Side-chain swaps in a nanobody against a YafQ family toxin

The target was a bacterial type II toxin-antitoxin system YafQ family toxin: MKKISRTNRFKKDYKLMMKRSKAIELLDKLIIKLFNEEKLEVKYKDHQLMGIYRDSRECHVEPDWLLIYRIENDELILERTGSHSDLFE

The starting nanobody, numbered sequentially like the target, was: QVQLQESGGGLVQAGGSLRLSCAASERISNIWFMGWYRQAPGKEREFVATITSGGKTYYADSVKGRFTISRDNAKNTVYLQMNSLKPEDTAVYYCAAVANRGDTYIIYWGQGTQVTVSS

The predicted pose of the binder on its target:
Amino acid sequence: MKKISRTNRFKKDYKLMMKRSKAIELLDKLIIKLFNEEKLEVKYKDHQLMGIYRDSRECHVEPDWLLIYRIENDELILERTGSHSDLFE
Amino acid sequence: QVQLQESGGGLVQAGGSLRLSCAASERISNIWFMGWYRQAPGKEREFVATITSGGKTYYADSVKGRFTISRDNAKNTVYLQMNSLKPEDTAVYYCAAVANRGDTYIIYWGQGTQVTVSS
Repeated sequence: MKKISRTNRFKKDYKLMMKRSKAIELLDKLIIKLFNEEKLEVKYKDHQLMGIYRDSRECHVEPDWLLIYRIENDELILERTGSHSDLFE
Repeated sequence: QVQLQESGGGLVQAGGSLRLSCAASERISNIWFMGWYRQAPGKEREFVATITSGGKTYYADSVKGRFTISRDNAKNTVYLQMNSLKPEDTAVYYCAAVANRGDTYIIYWGQGTQVTVSS
């Protein structure tokens, strides 16, 4: 891919994960794998979201740490990251 | 635009060592992450190693324990120390950097440096 972009929400989410002392390097590694178009291992549970978010995908940095992203025209767009509670409350 | 200049490639005997350097036109502390990739003839480009702005490192399984990525912020340079080289390590090695460009991060690629490991 040629670009990585972040939504304003993702920037805040990322800072929150750092503030919580989450292993941010695990998220960075997953982003690198996605950017490189590597086939993700099963443990990441990568899948398409449904409904109005059907252009987006969800994968798991950890069991309760999600990355929401989409791919558009060689651009990796990072939309959200955080716990299920952070993202869906 | 970030410009990346690799150096340190060459011909080396199996079991030998090489150190690759990648000088960036912008301060590497302002870059989200940098890494090394390699491409052997007839194969797809593959990940080798990454270092983040926070200094965390990641390696492909095939090079773990043999290769070390590091950075020198004063010289604006990232290094790949390659030890115990094998013929299978023969490839063009590319430096890559993901740098902030306002609303996006843009990846920049170096031109590559050839590493050839003779048996």

Every statement about binding here came from a prediction of the interface, with structures and outcomes alike computed rather than measured.

The first mutant combined Tyr58Phe in the nanobody's CDR2 loop with Tyr105Arg in CDR3. Tyr58 had lain against the target's Glu25 and Lys29, hydrogen bonding to the Glu25 backbone, while Tyr105 had contacted and hydrogen bonded to the target's Ile4 and Arg6. The pair was expected to hurt binding, so the starting sequence remained the working design. The mutant could not be placed reliably on the target, and neither swap could be blamed alone.

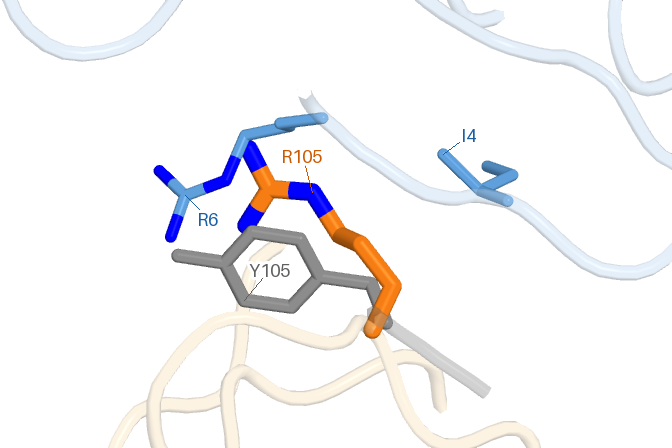
Tyr105Arg beside the target's Ile4 and Arg6, with the old side chain in gray, the new one in orange and target residues in blue. The close-ups each come from a single predicted structure, whose polar contacts are dashed; the text counts only contacts that most of the models share.

Thr52Ala shortened a CDR2 residue that only grazed the target's Asp28. Predicted binding was reduced, and the threonine stayed. No dependable model of the complex emerged, and so faint an original contact did little to explain the loss.

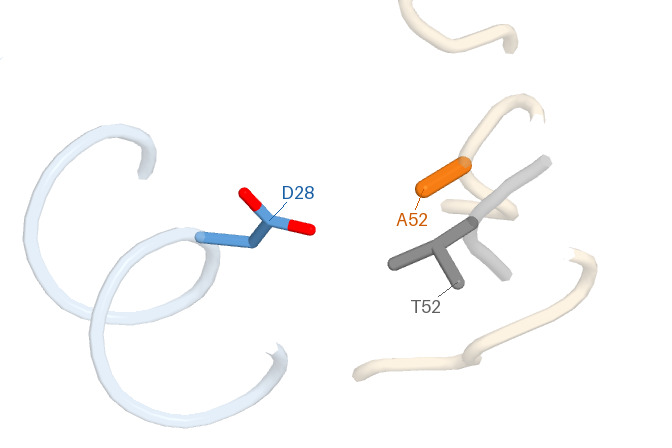
Thr52Ala next to the target's Asp28.

Thr104Ser and Ile107Phe came together in CDR3, where Thr104 had rested on the target's Ser5 and Ile107 on its Lys2 and Phe35. This mutant ranked lower and was set aside. Its position on the target was uncertain, leaving open whether the missing methyl group, the bulkier ring or both were responsible.

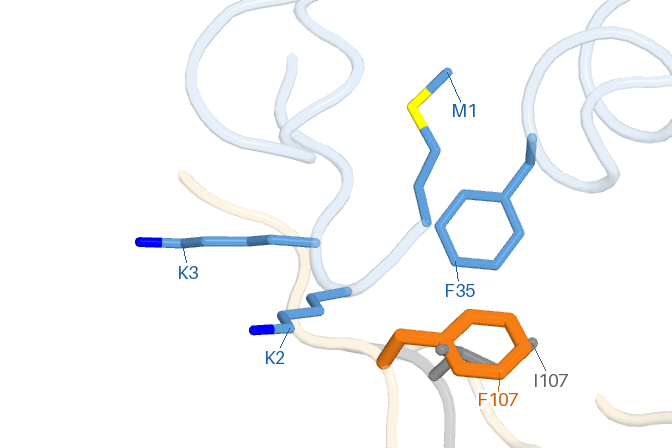
Ile107Phe among the target's Met1, Lys2, Lys3 and Phe35.

Ile106Tyr replaced a CDR3 side chain that leaned on Lys3, in a strand of the target. The mutant was predicted to bind far more tightly and became the working design. Tyr106 still met Lys3, which the nanobody's Thr104 now touched instead of the target's Ser5, while neighboring Tyr105 lost its hydrogen bond to the target's Arg6. A flat ring may have offered the long lysine side chain a broader resting surface, although the contacts alone did not explain the size of the gain.

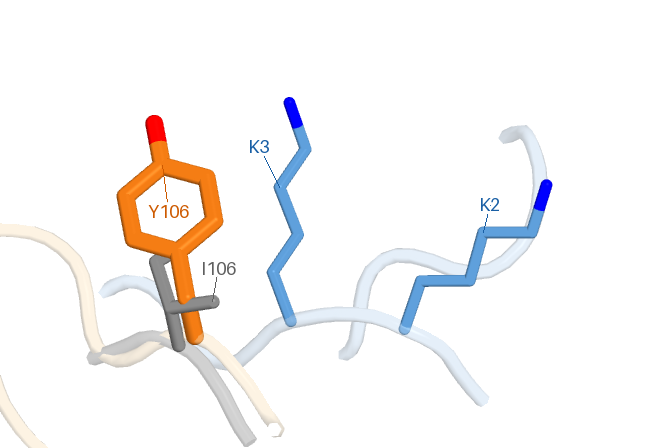
Ile106Tyr with the target's Lys2 and Lys3.

Val98Ser put a small polar residue in CDR3 where valine had touched the target's Phe35. The swap was predicted to diminish binding and was dropped. Ser98 made no lasting contact with the target, and the nanobody's Tyr105 stopped packing against the target's Ile4. New contacts with the target's Asp28 and Arg6 apparently failed to make up for the lost hydrophobic packing.

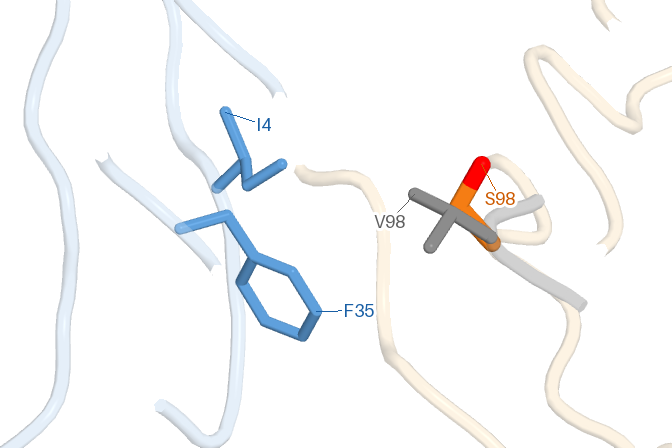
Val98Ser near the target's Ile4 and Phe35.

The next mutant paired Lys56Asn in CDR2 with Ile107Pro in CDR3. Lys56 had lain against the target's Glu25, while Ile107 had touched its Lys2 and Phe35 and shared a backbone hydrogen bond with Lys2. Predicted binding was improved, and both swaps entered the working design. The new residues kept the same packing partners, and the nanobody's Tyr58 gained contact with the target's Glu38. The backbone bond disappeared, consistent with proline's lack of an amide hydrogen. Proline may have compensated by stiffening the chain, but the effects of the two swaps could not be separated.

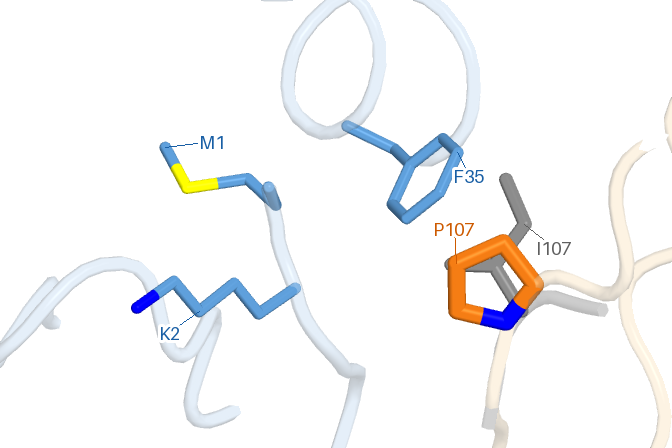
Ile107Pro alongside the target's Met1, Lys2 and Phe35.

Thr50Tyr enlarged a CDR2 residue that sat against Ile32, on a helix of the target. The mutant was predicted to bind more weakly and was not kept. Tyr50 still reached Ile32, and the nanobody's Tyr105 regained its hydrogen bond to the target's Arg6, but Phe33 in CDR1 parted from the target's Phe35. The larger ring probably disturbed the packing around it.

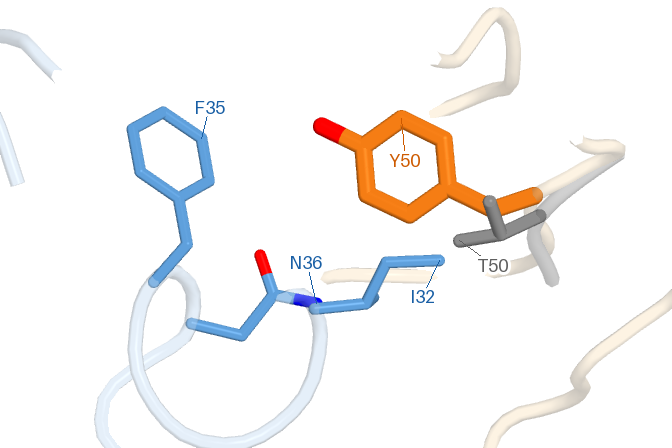
Thr50Tyr with the target's Ile32, Phe35 and Asn36.

Asp103Trp changed a CDR3 residue that had formed a salt bridge with the target's Lys11. This was expected to hurt, and the aspartate was retained. Tryptophan lay against the same lysine, but that neutral contact was apparently worth less than a pair of opposite charges.

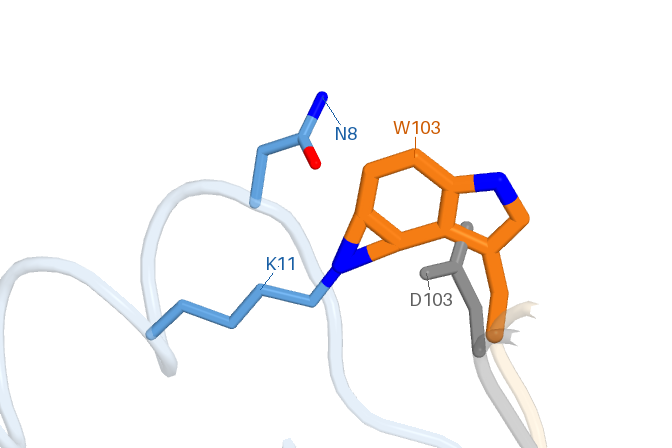
Asp103Trp beside the target's Asn8 and Lys11.

Thr50Arg brought a long, positively charged side chain to the CDR2 site that touched the target's Ile32. The mutant ranked far lower and was discarded. It yielded no trustworthy bound arrangement, though both bulk and charge would plausibly be hard to accommodate beside a hydrophobic residue.

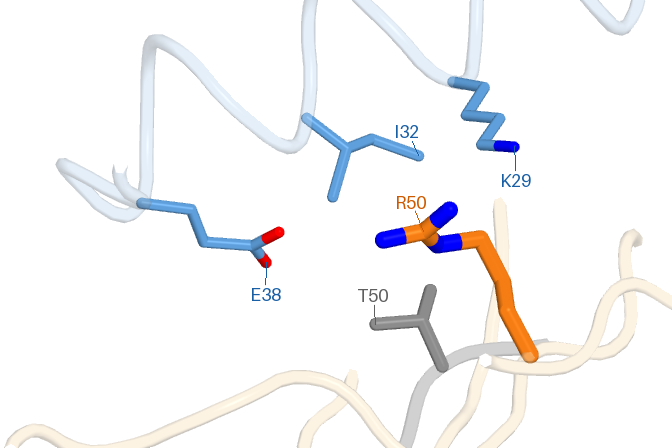
Thr50Arg near the target's Lys29, Ile32 and Glu38.

Tyr105Ser removed the CDR3 ring that had rested on the target's Ile4 and Arg6, at a position whose backbone bonded to that of Ile4. Predicted binding was reduced, so tyrosine stayed. Serine kept the backbone bond and hydrogen bonded to Arg6, but packed against neither residue. Elsewhere, hydrogen bonds formed to the target's Arg6, Glu25 and Asp28, while the nanobody's Tyr58 lost its hold on the target's Lys33 and Glu38. The new polar contacts seemed a poor trade for those given up.

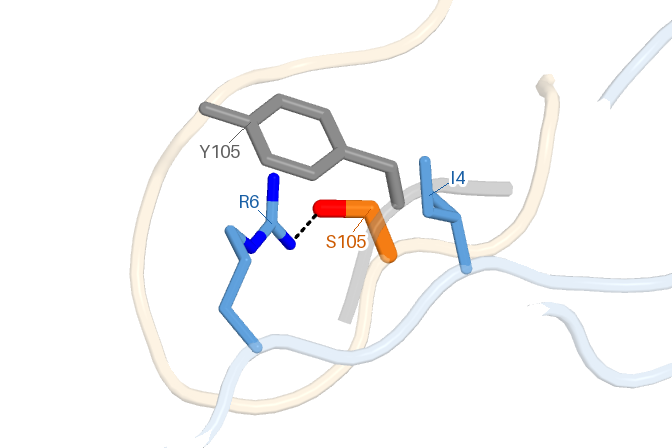
Tyr105Ser with the target's Ile4 and Arg6.

Thr104Trp placed a large ring in CDR3 where threonine had been touching the target's Lys3. The swap was predicted to diminish binding sharply and was rejected. Yet tryptophan reached both Lys3 and Ser5 on the target, and the nanobody's Tyr105 gained a hydrogen bond to the target's Arg6. These contacts did not explain the result, although fitting so much bulk beside the strand may have strained the loop.

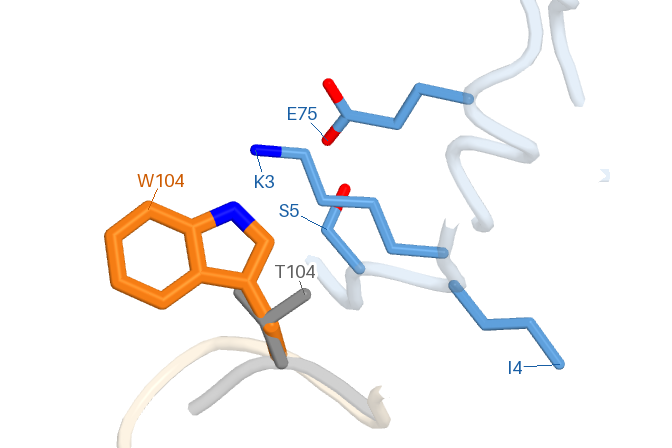
Thr104Trp among the target's Lys3, Ile4, Ser5 and Glu75.

Tyr58Glu in CDR2 was combined with Tyr105Ile in CDR3. Tyr58 had contacted the target's Lys29, Lys33 and Glu38, hydrogen bonding to the latter two, and Tyr105 had lain on its Ile4 and Arg6. The mutant ranked lower, and neither swap was kept. Ile105 preserved the tyrosine's contacts. Glu58 formed salt bridges with both lysines but sat close to the negative Glu38, and the nanobody's Asn56 left the target's Glu25. Charge repulsion may have offset the new bridges, though a cost from Ile105 could not be excluded.

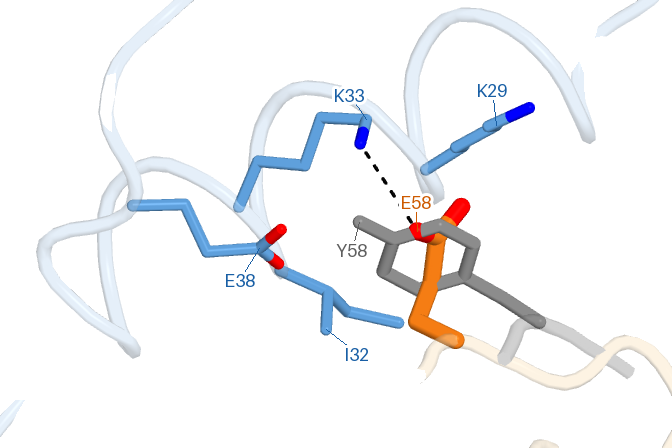
Tyr58Glu facing the target's Lys29, Ile32, Lys33 and Glu38.

Asn56Lys restored the original CDR2 lysine, this time alongside Pro107Glu in CDR3. Asn56 had touched the target's Glu25, and Pro107 its Lys2 and Phe35. The mutant was predicted to bind far more weakly, leaving the working design as it was. No reliable complex was obtained. A charge beside the hydrophobic Phe35 was a plausible cause, since earlier designs had tolerated Lys56, but neither swap was tested alone.

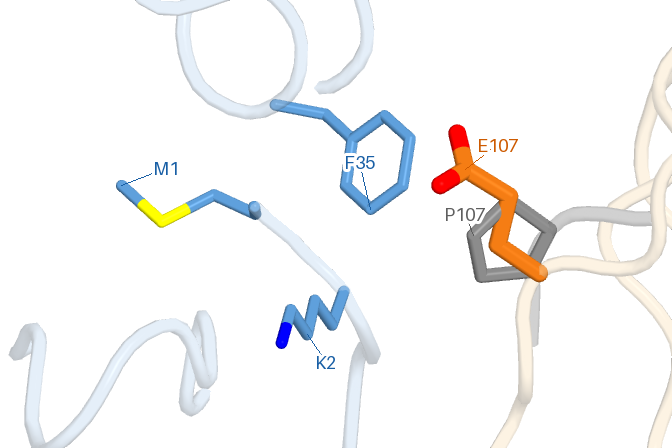
Pro107Glu near the target's Met1, Lys2 and Phe35.

Thr52Tyr enlarged a CDR2 residue that by then just brushed the target's Ile32. The swap was predicted to boost binding and joined the working design. Tyrosine spread across Glu25, Asp28, Lys29 and Ile32 on the target's helix, and the nanobody's Ser53 gained a hydrogen bond to Asp28. The ring probably covered a surface that threonine had been too short to reach.

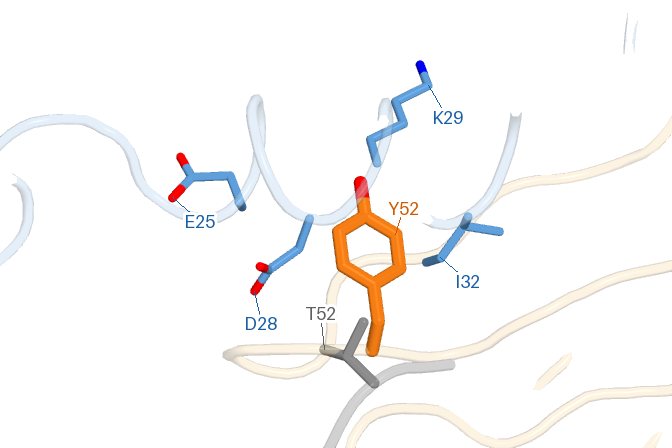
Thr52Tyr with the target's Glu25, Asp28, Lys29 and Ile32.

Thr50Phe introduced a purely hydrophobic ring where the CDR2 threonine met the target's Ile32. Predicted binding was greatly reduced, and the swap was dropped. Phe50 kept that contact, but the nanobody's Phe33 came away from the target's Ile4 and Phe35, and framework residue Phe47 from the target's Asn36. As with tyrosine here, extra bulk seemed to pry neighboring contacts apart.

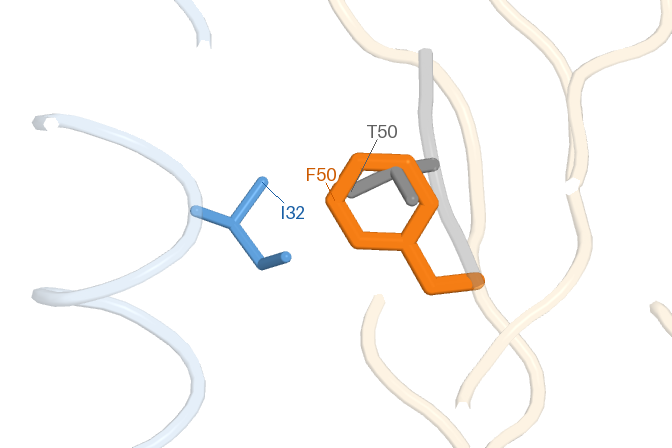
Thr50Phe next to the target's Ile32.

Thr50Arg was then tried in the working design that carried Tyr52, again replacing the threonine against the target's Ile32. It was once more expected to hurt badly, and Thr50 remained. The binding geometry was unresolved, but the result fitted the idea that this site had little room for a large side chain.

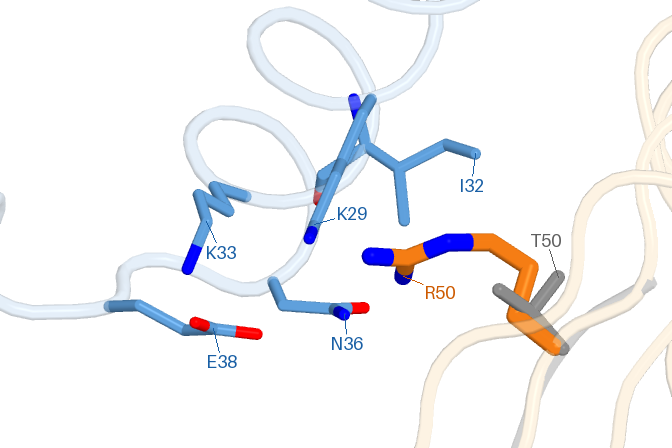
Thr50Arg laid onto the earlier design's pose, with the target's Lys29, Ile32, Lys33, Asn36 and Glu38.

Tyr52His substituted a smaller, more polar ring for the CDR2 tyrosine spanning the target's Glu25, Asp28, Lys29 and Ile32. The mutant ranked far lower and was not carried forward. Histidine touched only Asp28, hydrogen bonding to it while the nanobody's Ser53 ceased to. In CDR1, Trp32 lost the target's Leu78 and Phe33 lost the target's Ile4. Broad coverage of the helix therefore seemed to matter more than simply having an aromatic ring.

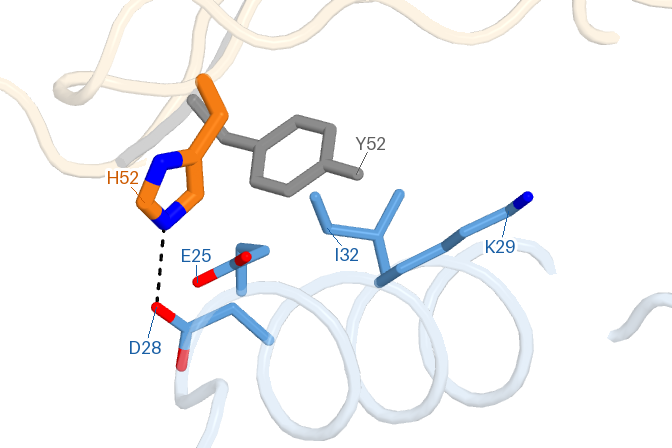
Tyr52His beside the target's Glu25, Asp28, Lys29 and Ile32.

Asn100Leu altered a CDR3 residue that had no consistent contact with the target. It was expected to help and was taken into the working design. Leucine itself only skimmed the target's Arg6, but the nanobody's Asp103 gained a salt bridge to that arginine, while Tyr58 in CDR2 lost a contact with the target's Ile32. The benefit may have been indirect, arising from a change in how the loop settled.

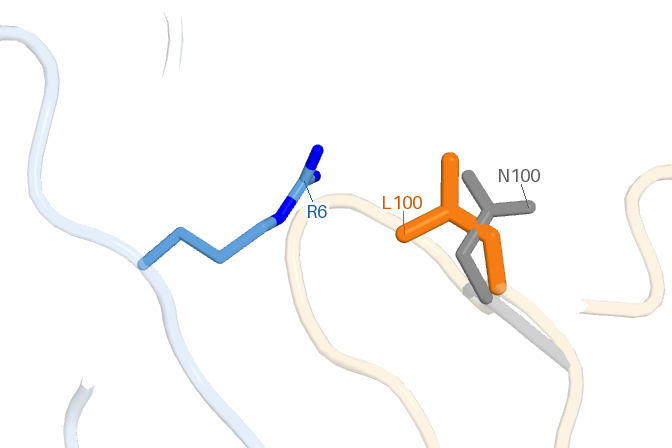
Asn100Leu near the target's Arg6.

The best design overall carried Thr52Tyr, Lys56Asn, Asn100Leu, Ile106Tyr and Ile107Pro, and was predicted to bind far more tightly than the starting nanobody. Its sequence was: QVQLQESGGGLVQAGGSLRLSCAASERISNIWFMGWYRQAPGKEREFVATIYSGGNTYYADSVKGRFTISRDNAKNTVYLQMNSLKPEDTAVYYCAAVALRGDTYYPYWGQGTQVTVSS

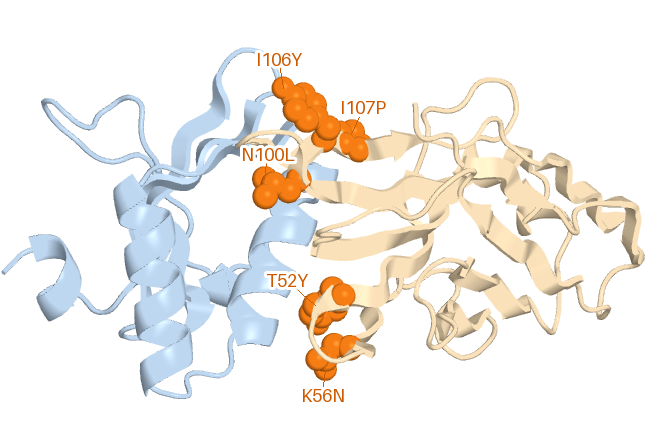
The whole final complex, with the target in pale blue, the nanobody in pale orange and the side chains that differ from the start as orange spheres.

Taken together, the predictions favored a binder that covered the target's hydrophobic Ile4, Ile31, Ile32, Phe35 and Leu78 without crowding them. The nanobody did this with aromatic Trp32 and Phe33, compact Thr50 and nonpolar Val98, while its framework residues Tyr37 and Phe47 met the target's Asn36. Along the target's helix, the preferred CDR2 had a broad tyrosine at position 52, Ser53 bonding to the target's Asp28, and Tyr58 bonding to both the target's Lys33 and the oppositely charged Glu38 just beyond.

Along the target's strand, the predictions favored a CDR3 with tyrosines at positions 105 and 106, backbone pairing with the target's Ile4, a small residue at 104, and a negative charge at 103 facing the target's Arg6 and Lys11. Leucine was preferred to asparagine at nanobody position 100, and Asn56 and Pro107 were supported only as a pair. The nanobody changes to avoid, by these predictions, were bulk at 50 or 104, smaller side chains at 52, serine at 98 or 105, and trading the charge at 103 for a large ring, even where such swaps brought new hydrogen bonds or added contacts.